The target is fibroblast growth factor 1-like from Hydractinia symbiolongicarpus.

Target sequence: MKTNKSSLVYYALFICMLPMLSTSYVEKFKNSKLPSNKRNILLYSKHGHYLAIYPGGTVNATIDTNSTSIVLEMQTFGRYYKRIRRPGSYYLAINNQGEIVTRKKPRKNTLFREHFDGSYFWYENDANQYILALRANYRTKNKVKATNHTRPKHHIKKTQFLIAHVPYRLQKLSEQRQRP

Starting binder sequence: MEKVKLKIKKYDDYLLYTFYREDGSVFSLEMPETQPKESALEVFRDFIKPQLGVYDIEFTEEEVE

This is the structural model for those sequences.
């Protein structure tokens, strides 16, 4: 069967630009100041917890589907690269010690490669290859964490995420809270 | 057996699956457009899997785009 229309368009555009933009074009896509796409989403674990970025830059997870802190802006760079932020505010990052932190501005460690394993998404920090995970903590509050650059067999479920549409009511509440 | 209403909406880069449960709760998930419907159904079953026994689901009313 024929290749789809999207593939042909990319091939043609790539060919036209290749001679001028070889190596630096690839780096520019990843390092662009402006995302190619952005939208608000909910990001939740296989265990039913939503990733939350609170005012002040704390990252955690919650089952509270009415919290405005679970509304996240997902920005796309070069198709598979993402930044995840509290809208208008802190960016999710993983530092070189494997700790979940936030940044006020986009940095190398706020960029993630988005992967799909056939059912679920998982997110690899581009700077240090730590994998975004959510610790299932039945005795304490939920914790967002990073794992090593591999997905160990017994930790795969902790790295599995789903993307959900933001309900209209929650989106409106989130917009109100973005105001100073 | 729970009957779950399923709606599918196509966007530029993904498919949105919305599941309407009998208790009134609504669950949505996004899937790459290259993935078969069965992948989304399995994800949903895994997500709501009951602690005890087999949880039978019948999906009804499918809307595409």
């Amino acid at each position: 069967m024929k290749t789809n229309k999207s593939s042909l368009v990319y091939y043609a555009l790539f060919i036209c630009m290749l001679p001028m933009l070889s190596t630096s074009y690839v780096e520019k896509f990843k390092n662009s100041k402006l995302p190619s796409n952005k939208r608000n989403i909910l990001l939740y674990s296989k265990h039913g917890h939503y990733l939350a970025i609170y005012p002040g830059g704390t990252v955690n997870a919650t089952i509270d589907t009415n919290s405005t802190s679970i509304v996240l802006e997902m920005q796309t760079f070069g198709r598979y690269y993402k930044r995840i932020r509290r809208p208008g505010s802190y960016y999710l990052a993983i530092n070189n010690q494997g700790e979940i932190v936030t940044r006020k501005k986009p940095r190398k460690n706020t960029l993630f490669r988005e992967h799909f394993d056939g059912s679920y998404f998982w997110y690899e920090n581009d700077a240090n290859q730590y994998i975004l995970a959510l610790r299932a903590n039945y005795r304490t509050k939920n914790k967002v964490k990073a794992t090593n650059h591999t997905r160990p067999k017994h930790h795969i479920k902790k790295t599995q995420f789903l993307i959900a549409h933001v309900p209209y009511r929650l989106q409106k509440l989130s917009e109100q809270r973005q105001r100073p | 057996m729970e009957k779950v209403k399923l709606k599918i909406k196509k966007y530029d880069d993904y498919l949105l699956y919305t599941f309407y449960r009998e208790d009134g709760s609504v669950f949505s998930l996004e899937m790459p457009e290259t993935q078969p419907k069965e992948s989304a159904l399995e994800v949903f079953r895994d997500f709501i899997k009951p602690q005890l026994g087999v949880y039978d689901i019948e999906f009804t009313e499918e809307e595409v785009e």

All structures and outcomes here are computed, and no experiment supports the predictions of binding.

The first step puts arginine in place of the binder's Glu30, and the modelled interaction gets weaker. Glu30, on the third strand, forms a salt bridge with the target's Arg39, packs against its Ile163 and shares a backbone hydrogen bond with that residue. The variant has no reliable bound position. Reversing the charge probably turns the attraction to Arg39 into repulsion, so the starting design remains the template, the best design so far.

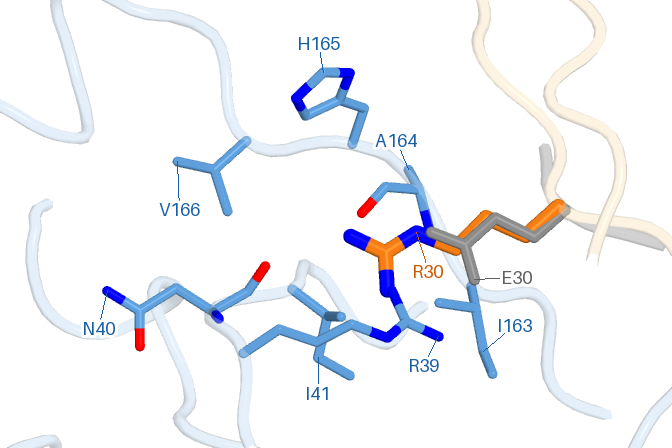
Arginine (orange) in place of Glu30 (gray), overlaid on the earlier pose, with target residues including Arg39, Ile163 and His165 in blue. The close-ups each come from a single predicted structure, whose polar contacts are dashed; the discussion ignores those that don't recur across predictions.

Methionine in place of the binder's Pro32 is predicted to be deleterious. On the same strand, the proline ring rests against the target's Phe116 and Phe121, whereas the variant cannot be placed with confidence. Methionine is also nonpolar, so the loss suggests that proline's compact shape or its restraint of the backbone matters here.

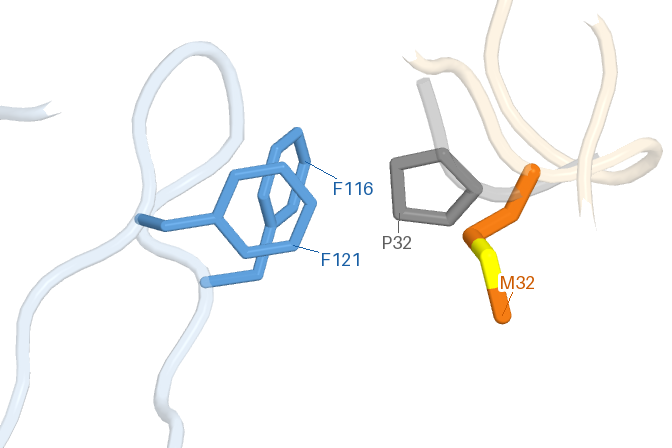
Methionine in place of Pro32, overlaid on the earlier pose beside the target's Phe116 and Phe121.

With tryptophan in place of Asp46, in its first helix, the binder is much less likely to bind, by the model. The aspartate makes a salt bridge with the target's Lys46 and a hydrogen bond with its Tyr120. The variant's docking is uncertain, plausibly because a bulky, uncharged ring cannot pair with the lysine and may crowd the site.

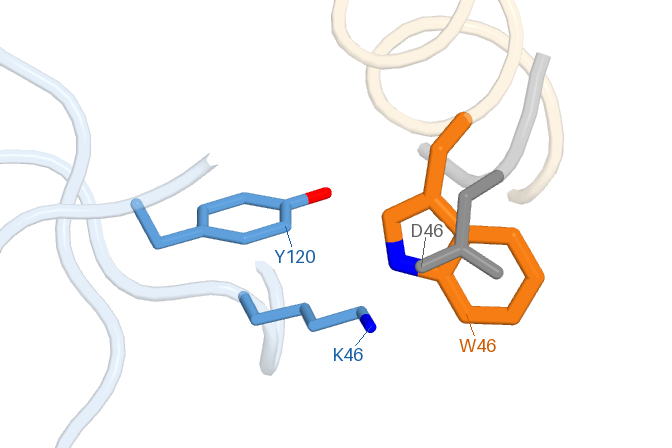
Tryptophan in place of Asp46, with the target's Lys46 and Tyr120.

Arginine in place of the binder's Leu29 makes the modelled interaction weaker. This third-strand leucine only grazes the target's Tyr44 and Ile163, so lost contacts say little about why the variant finds no clear pose. A long, charged side chain may be hard to accommodate in these largely nonpolar surroundings.

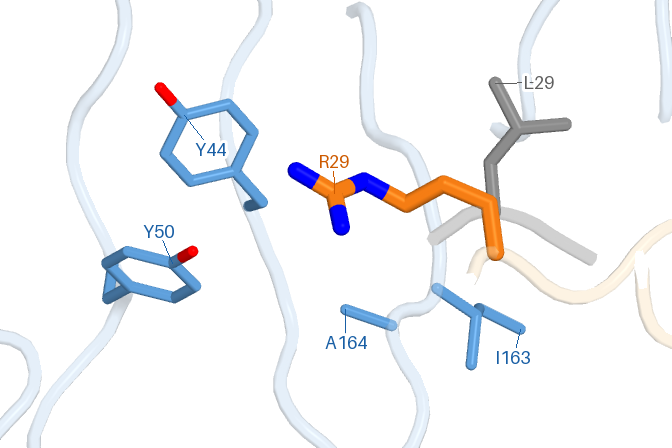
Arginine in place of Leu29, with the target's Tyr44, Tyr50, Ile163 and Ala164.

The next step gives the binder glutamate in place of Tyr14, glutamate in place of Leu16 and glutamine in place of Glu30, a combination predicted to be strongly deleterious. In the template, Tyr14 and Leu16 of the second strand lie against the target's Arg39 and His165, respectively. The edits exchange both packing groups for charges and remove the charge that pairs with Arg39. No dependable complex emerges, and the blame cannot be assigned to any one edit.

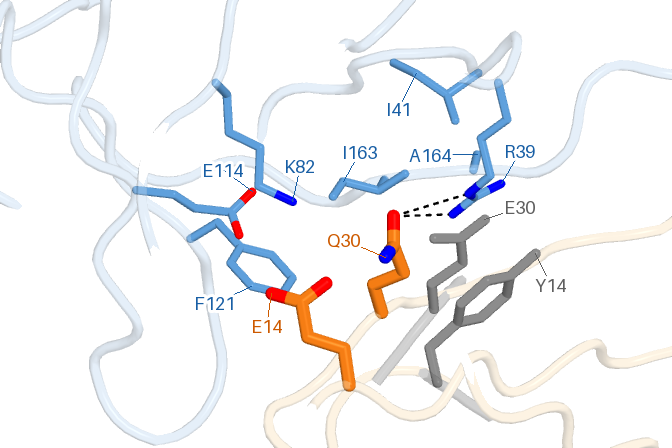
Glutamine in place of Glu30 and glutamate in place of Tyr14, with target residues including Arg39, Ile41 and Ile163.

Tyrosine in place of the binder's Phe47 is predicted to be beneficial. From the first helix, phenylalanine packs against the target's Tyr44 and Gly48. Tyrosine keeps the contact with Tyr44, packs on Leu162 instead of Gly48 and forms a hydrogen bond with the target's Tyr50. The likely advantage is that the aromatic ring is preserved while the added hydroxyl finds a partner.

Elsewhere, the binder's Ser28 gains a hydrogen bond between its backbone and that of the target's His165, Leu29 meets Ala164 and Gln51 meets Tyr44, although Met31 loses touch with Phe116. This design becomes the template.

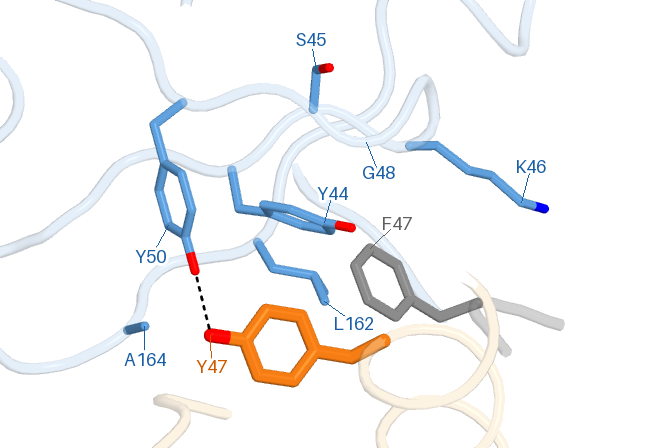
Tyrosine in place of Phe47, with target residues including Tyr44, Gly48, Tyr50 and Leu162.

When asparagine is put in place of the binder's Leu16, the modelled interaction gets much weaker. Leucine lies against the ring of the target's His165, and the variant has no convincing bound arrangement. A short, polar amide is presumably a poor substitute for that hydrocarbon surface.

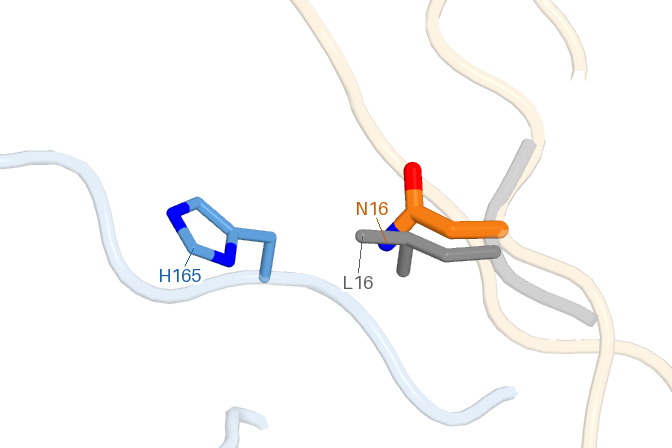
Asparagine in place of Leu16, beside the target's His165.

Glutamate in place of Asp13, glutamine in place of Leu16 and aspartate in place of Gln35 together leave the binder far less likely to bind, by the model. Its loop residue Asp13 only brushes the target's Thr76. Gln35, in another loop, packs on the target's Phe116 and hydrogen-bonds to the backbone of Gly118. The variant's position is unresolved. Another polar residue facing His165 is a reasonable suspect after the previous step, but the three effects cannot be separated.

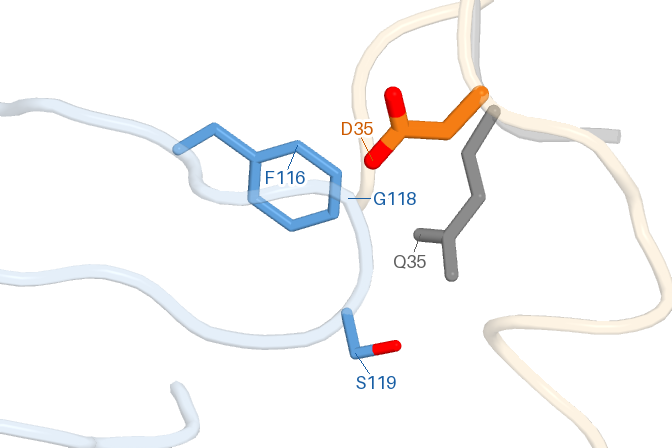
Aspartate in place of Gln35, overlaid on the earlier pose with the target's Phe116, Gly118 and Ser119.

Tryptophan in place of the binder's Val43 is predicted to be highly deleterious. The valine sits on the first helix, against the target's Ser119 and Leu162. With tryptophan the model settles on no pose, which suggests that the space suits a small nonpolar group and cannot take a double ring.

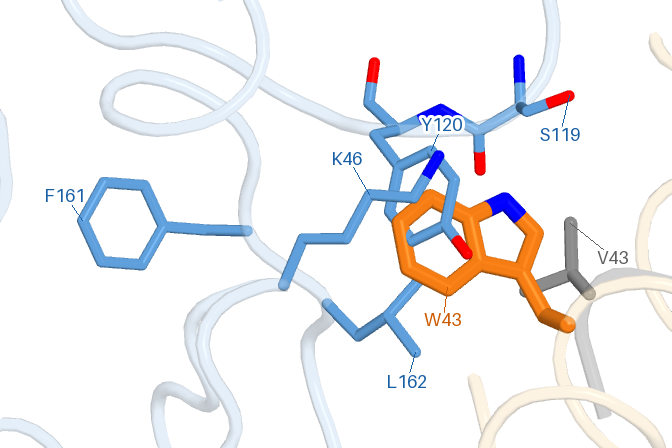
Tryptophan in place of Val43, overlaid on the earlier pose with target residues including Ser119, Tyr120 and Leu162.

With methionine in place of the binder's Leu29, the modelled interaction gets stronger. Leucine packs on the target's Ala164, while methionine reaches both Ala164 and Leu162. Its unbranched, flexible chain may follow this nonpolar surface more closely, without the charge that arginine brings. The binder's Tyr14 also gains contact with the target's His165, Met31 returns to Phe116 and Glu33 forms a salt bridge with Arg79, while Asp46 loses its hydrogen bond to Tyr120. Met29 joins Tyr47 in the template.

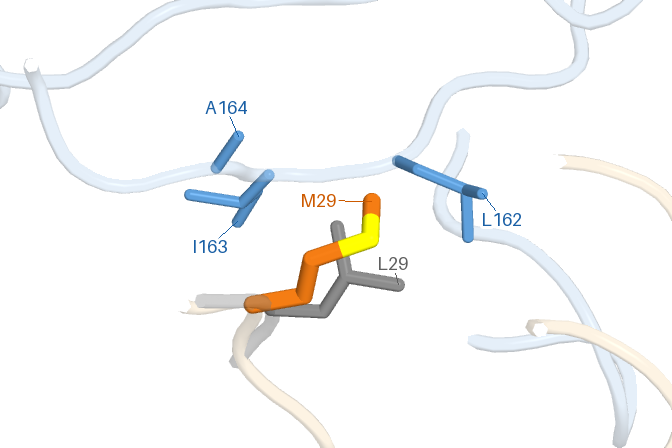
Methionine in place of Leu29, with the target's Leu162, Ile163 and Ala164.

A step that puts histidine in place of Leu16, phenylalanine in place of Val43 and serine in place of Gln51 makes the binder much less likely to bind, by the model. In the template, Leu16 meets the target's His165, Val43 fits against Ser119, Tyr120 and Leu162, and the helix residue Gln51 both packs on and hydrogen-bonds to Tyr44. The variant cannot be docked reliably. Added polarity at 16, bulk at 43 and shorter reach at 51 could each contribute.

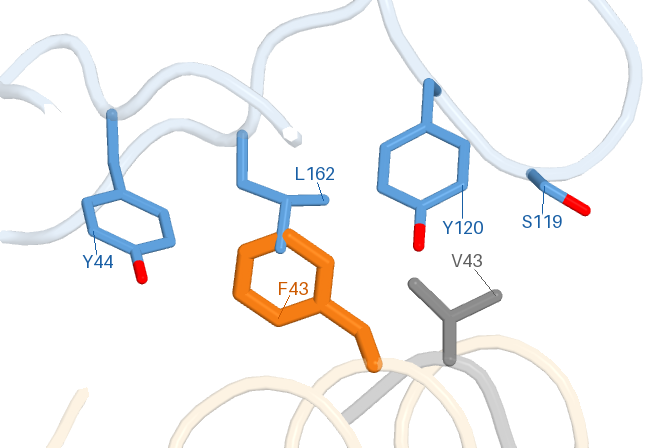
Phenylalanine in place of Val43, overlaid on the earlier pose with the target's Tyr44, Ser119, Tyr120 and Leu162.

Valine in place of the binder's Leu16 weakens the modelled interaction greatly. Valine still packs on the target's His165, but the binder's Tyr14 loses that residue and Met29 loses both Leu162 and Ala164. In exchange, Phe27 touches the target's Ala164 and Asp46 regains its bond to Tyr120. These shifts do not fully explain so large a loss, but position 16 appears to need leucine's length and shape as well as its nonpolar character.

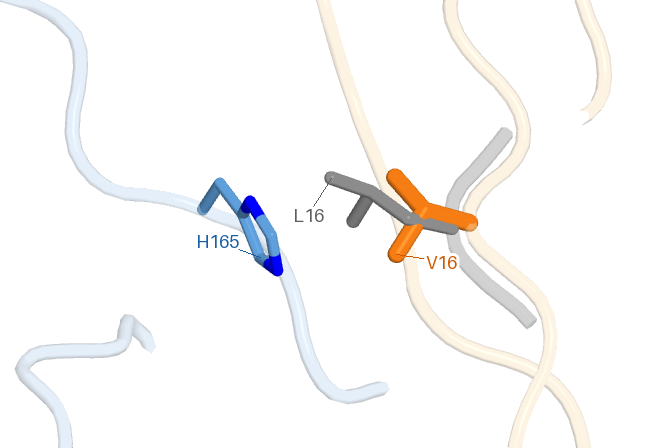
Valine in place of Leu16, beside the target's His165.

Isoleucine in place of the binder's Met29 is predicted to be strongly deleterious. Methionine spans the target's Leu162 and Ala164, while the isoleucine variant has no well-defined pose. Since leucine is tolerated here, the difficulty may be that isoleucine branches right next to the backbone.

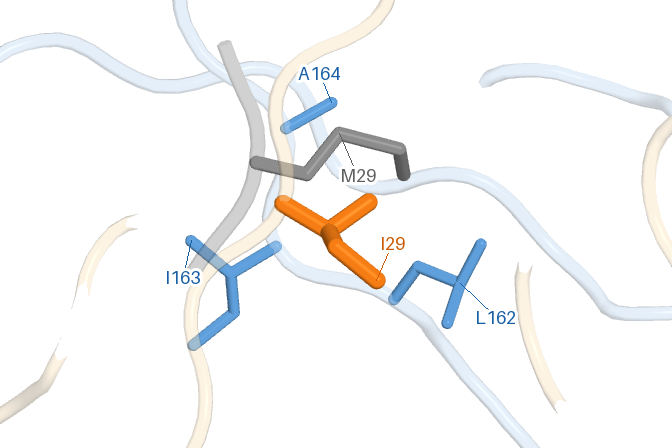
Isoleucine in place of Met29, with the target's Leu162, Ile163 and Ala164.

With glutamate in place of the binder's Ser28, the modelled interaction becomes far weaker. This third-strand serine is hydrogen-bonded to the target's His165, backbone to backbone. Glutamate could in principle make the same bond, yet the variant's placement is uncertain. Its size or charge probably interferes where the two chains come so close.

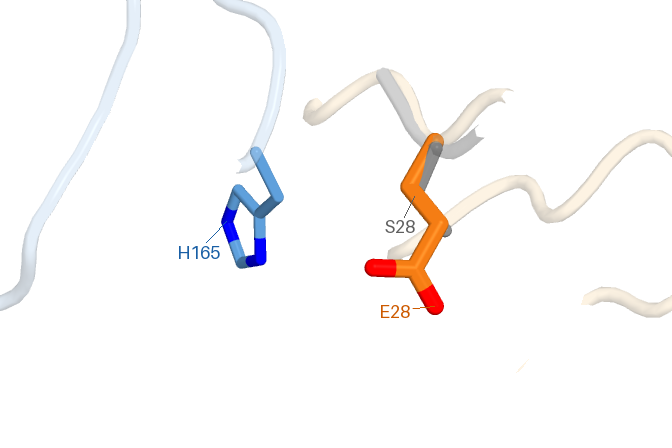
Glutamate in place of Ser28, overlaid on the earlier pose beside the target's His165.

Alanine in place of Ser28, alanine in place of Gln35 and leucine in place of Glu62 together make the binder more likely to bind, by the model. Ala28 keeps the backbone bond to the target's His165, consistent with a need for smallness rather than a hydroxyl. Ala35 still packs on Phe116 but gives up the bond to Gly118. Position 62, in a loop, has no lasting target contact before or after.

The binder's Ser39 now bonds to the backbone of the target's Gly118, Phe27 packs on Ala164 and Asp46 bonds to Tyr120, while Met29 loses its packing and Glu33 its salt bridge. This mixed exchange does not clearly explain the gain, and no single edit can be credited. All three enter the template.

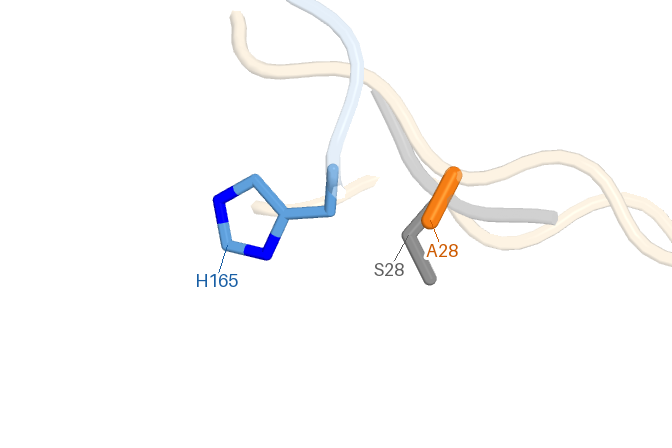
Alanine in place of Ser28, beside the target's His165.

Lysine in place of the binder's Pro50 is predicted to be beneficial. The proline, in the first helix, makes no steady contact with the target, and lysine only skims its Tyr44. The effect may be indirect, since proline lacks the backbone amide hydrogen that a regular helix uses. The binder's Met29 recovers its packing on the target's Leu162 and Ala164, and Gln51 packs on Tyr44, while the contacts just gained by Phe27, Ser39 and Asp46 disappear. Lys50 is kept in the template.

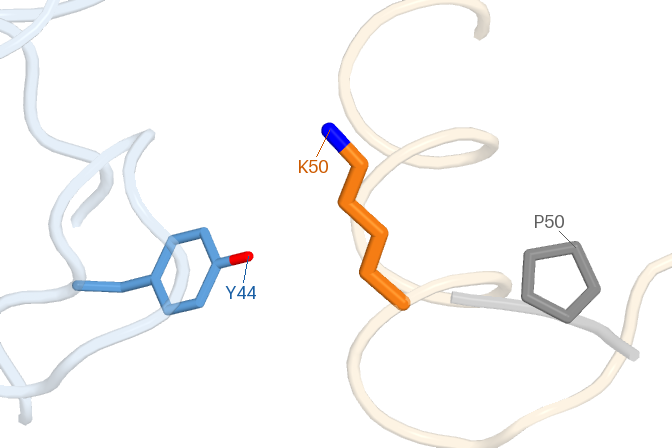
Lysine in place of Pro50 near the target's Tyr44, with the earlier binder overlaid on the new pose.

Glutamine in place of the binder's Pro32 makes the modelled interaction much weaker. Proline's packing on the target's Phe116 and Phe121 gives way to a complex with no trustworthy pose. Glutamine, like methionine, is longer and more flexible, which again points to the value of a compact, rigid ring here.

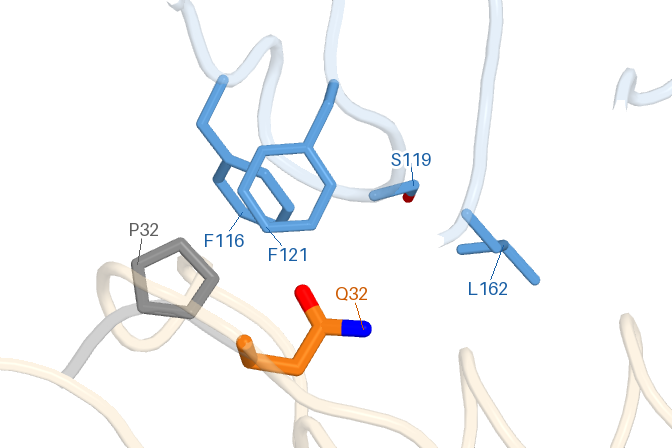
Glutamine in place of Pro32, overlaid on the earlier pose with the target's Phe116, Ser119, Phe121 and Leu162.

The best design overall is therefore the template carrying Ala28, Met29, Ala35, Tyr47, Lys50 and Leu62. By the model it is far more likely to bind than the starting design, and its interface is predicted with confidence.

Final binder sequence: MEKVKLKIKKYDDYLLYTFYREDGSVFAMEMPETAPKESALEVFRDYIKKQLGVYDIEFTELEVE

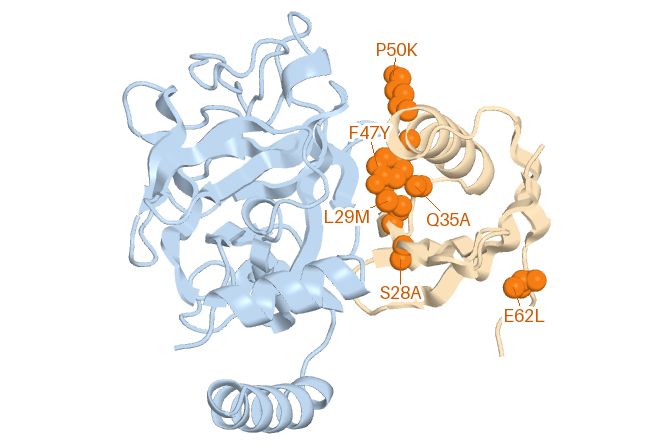
The whole final complex, with the target in pale blue, the binder in pale orange and the side chains that differ from the start as orange spheres.

Against this target, the predictions favor a binder whose third strand makes backbone hydrogen bonds to the target's Ile163 and His165. Along that strand they favor a small residue at 28, methionine at 29 against the target's Leu162 and Ala164, glutamate at 30 opposite Arg39, and proline at 32 against Phe116 and Phe121. The binder's Met31 and Ala35 add packing on Phe116. On the second strand, leucine at 16 is preferred against the target's His165, with Tyr14 covering both His165 and Arg39.

On the helix, the predictions favor a small nonpolar residue at 43 against the target's Ser119, Tyr120 and Leu162, and tyrosine at 47 to pack on Tyr44 and Leu162 and bond to Tyr50. The binder's Gln51 meets the same two target tyrosines. Lysine is preferred to proline at binder position 50, and aspartate to tryptophan at 46, although Asp46 is not among the final model's steady contacts.

The predictions disfavor polar or shorter side chains at binder position 16, glutamate at 28, arginine or isoleucine at 29, a positive charge at 30, long flexible residues at 32 and large aromatic rings at 43.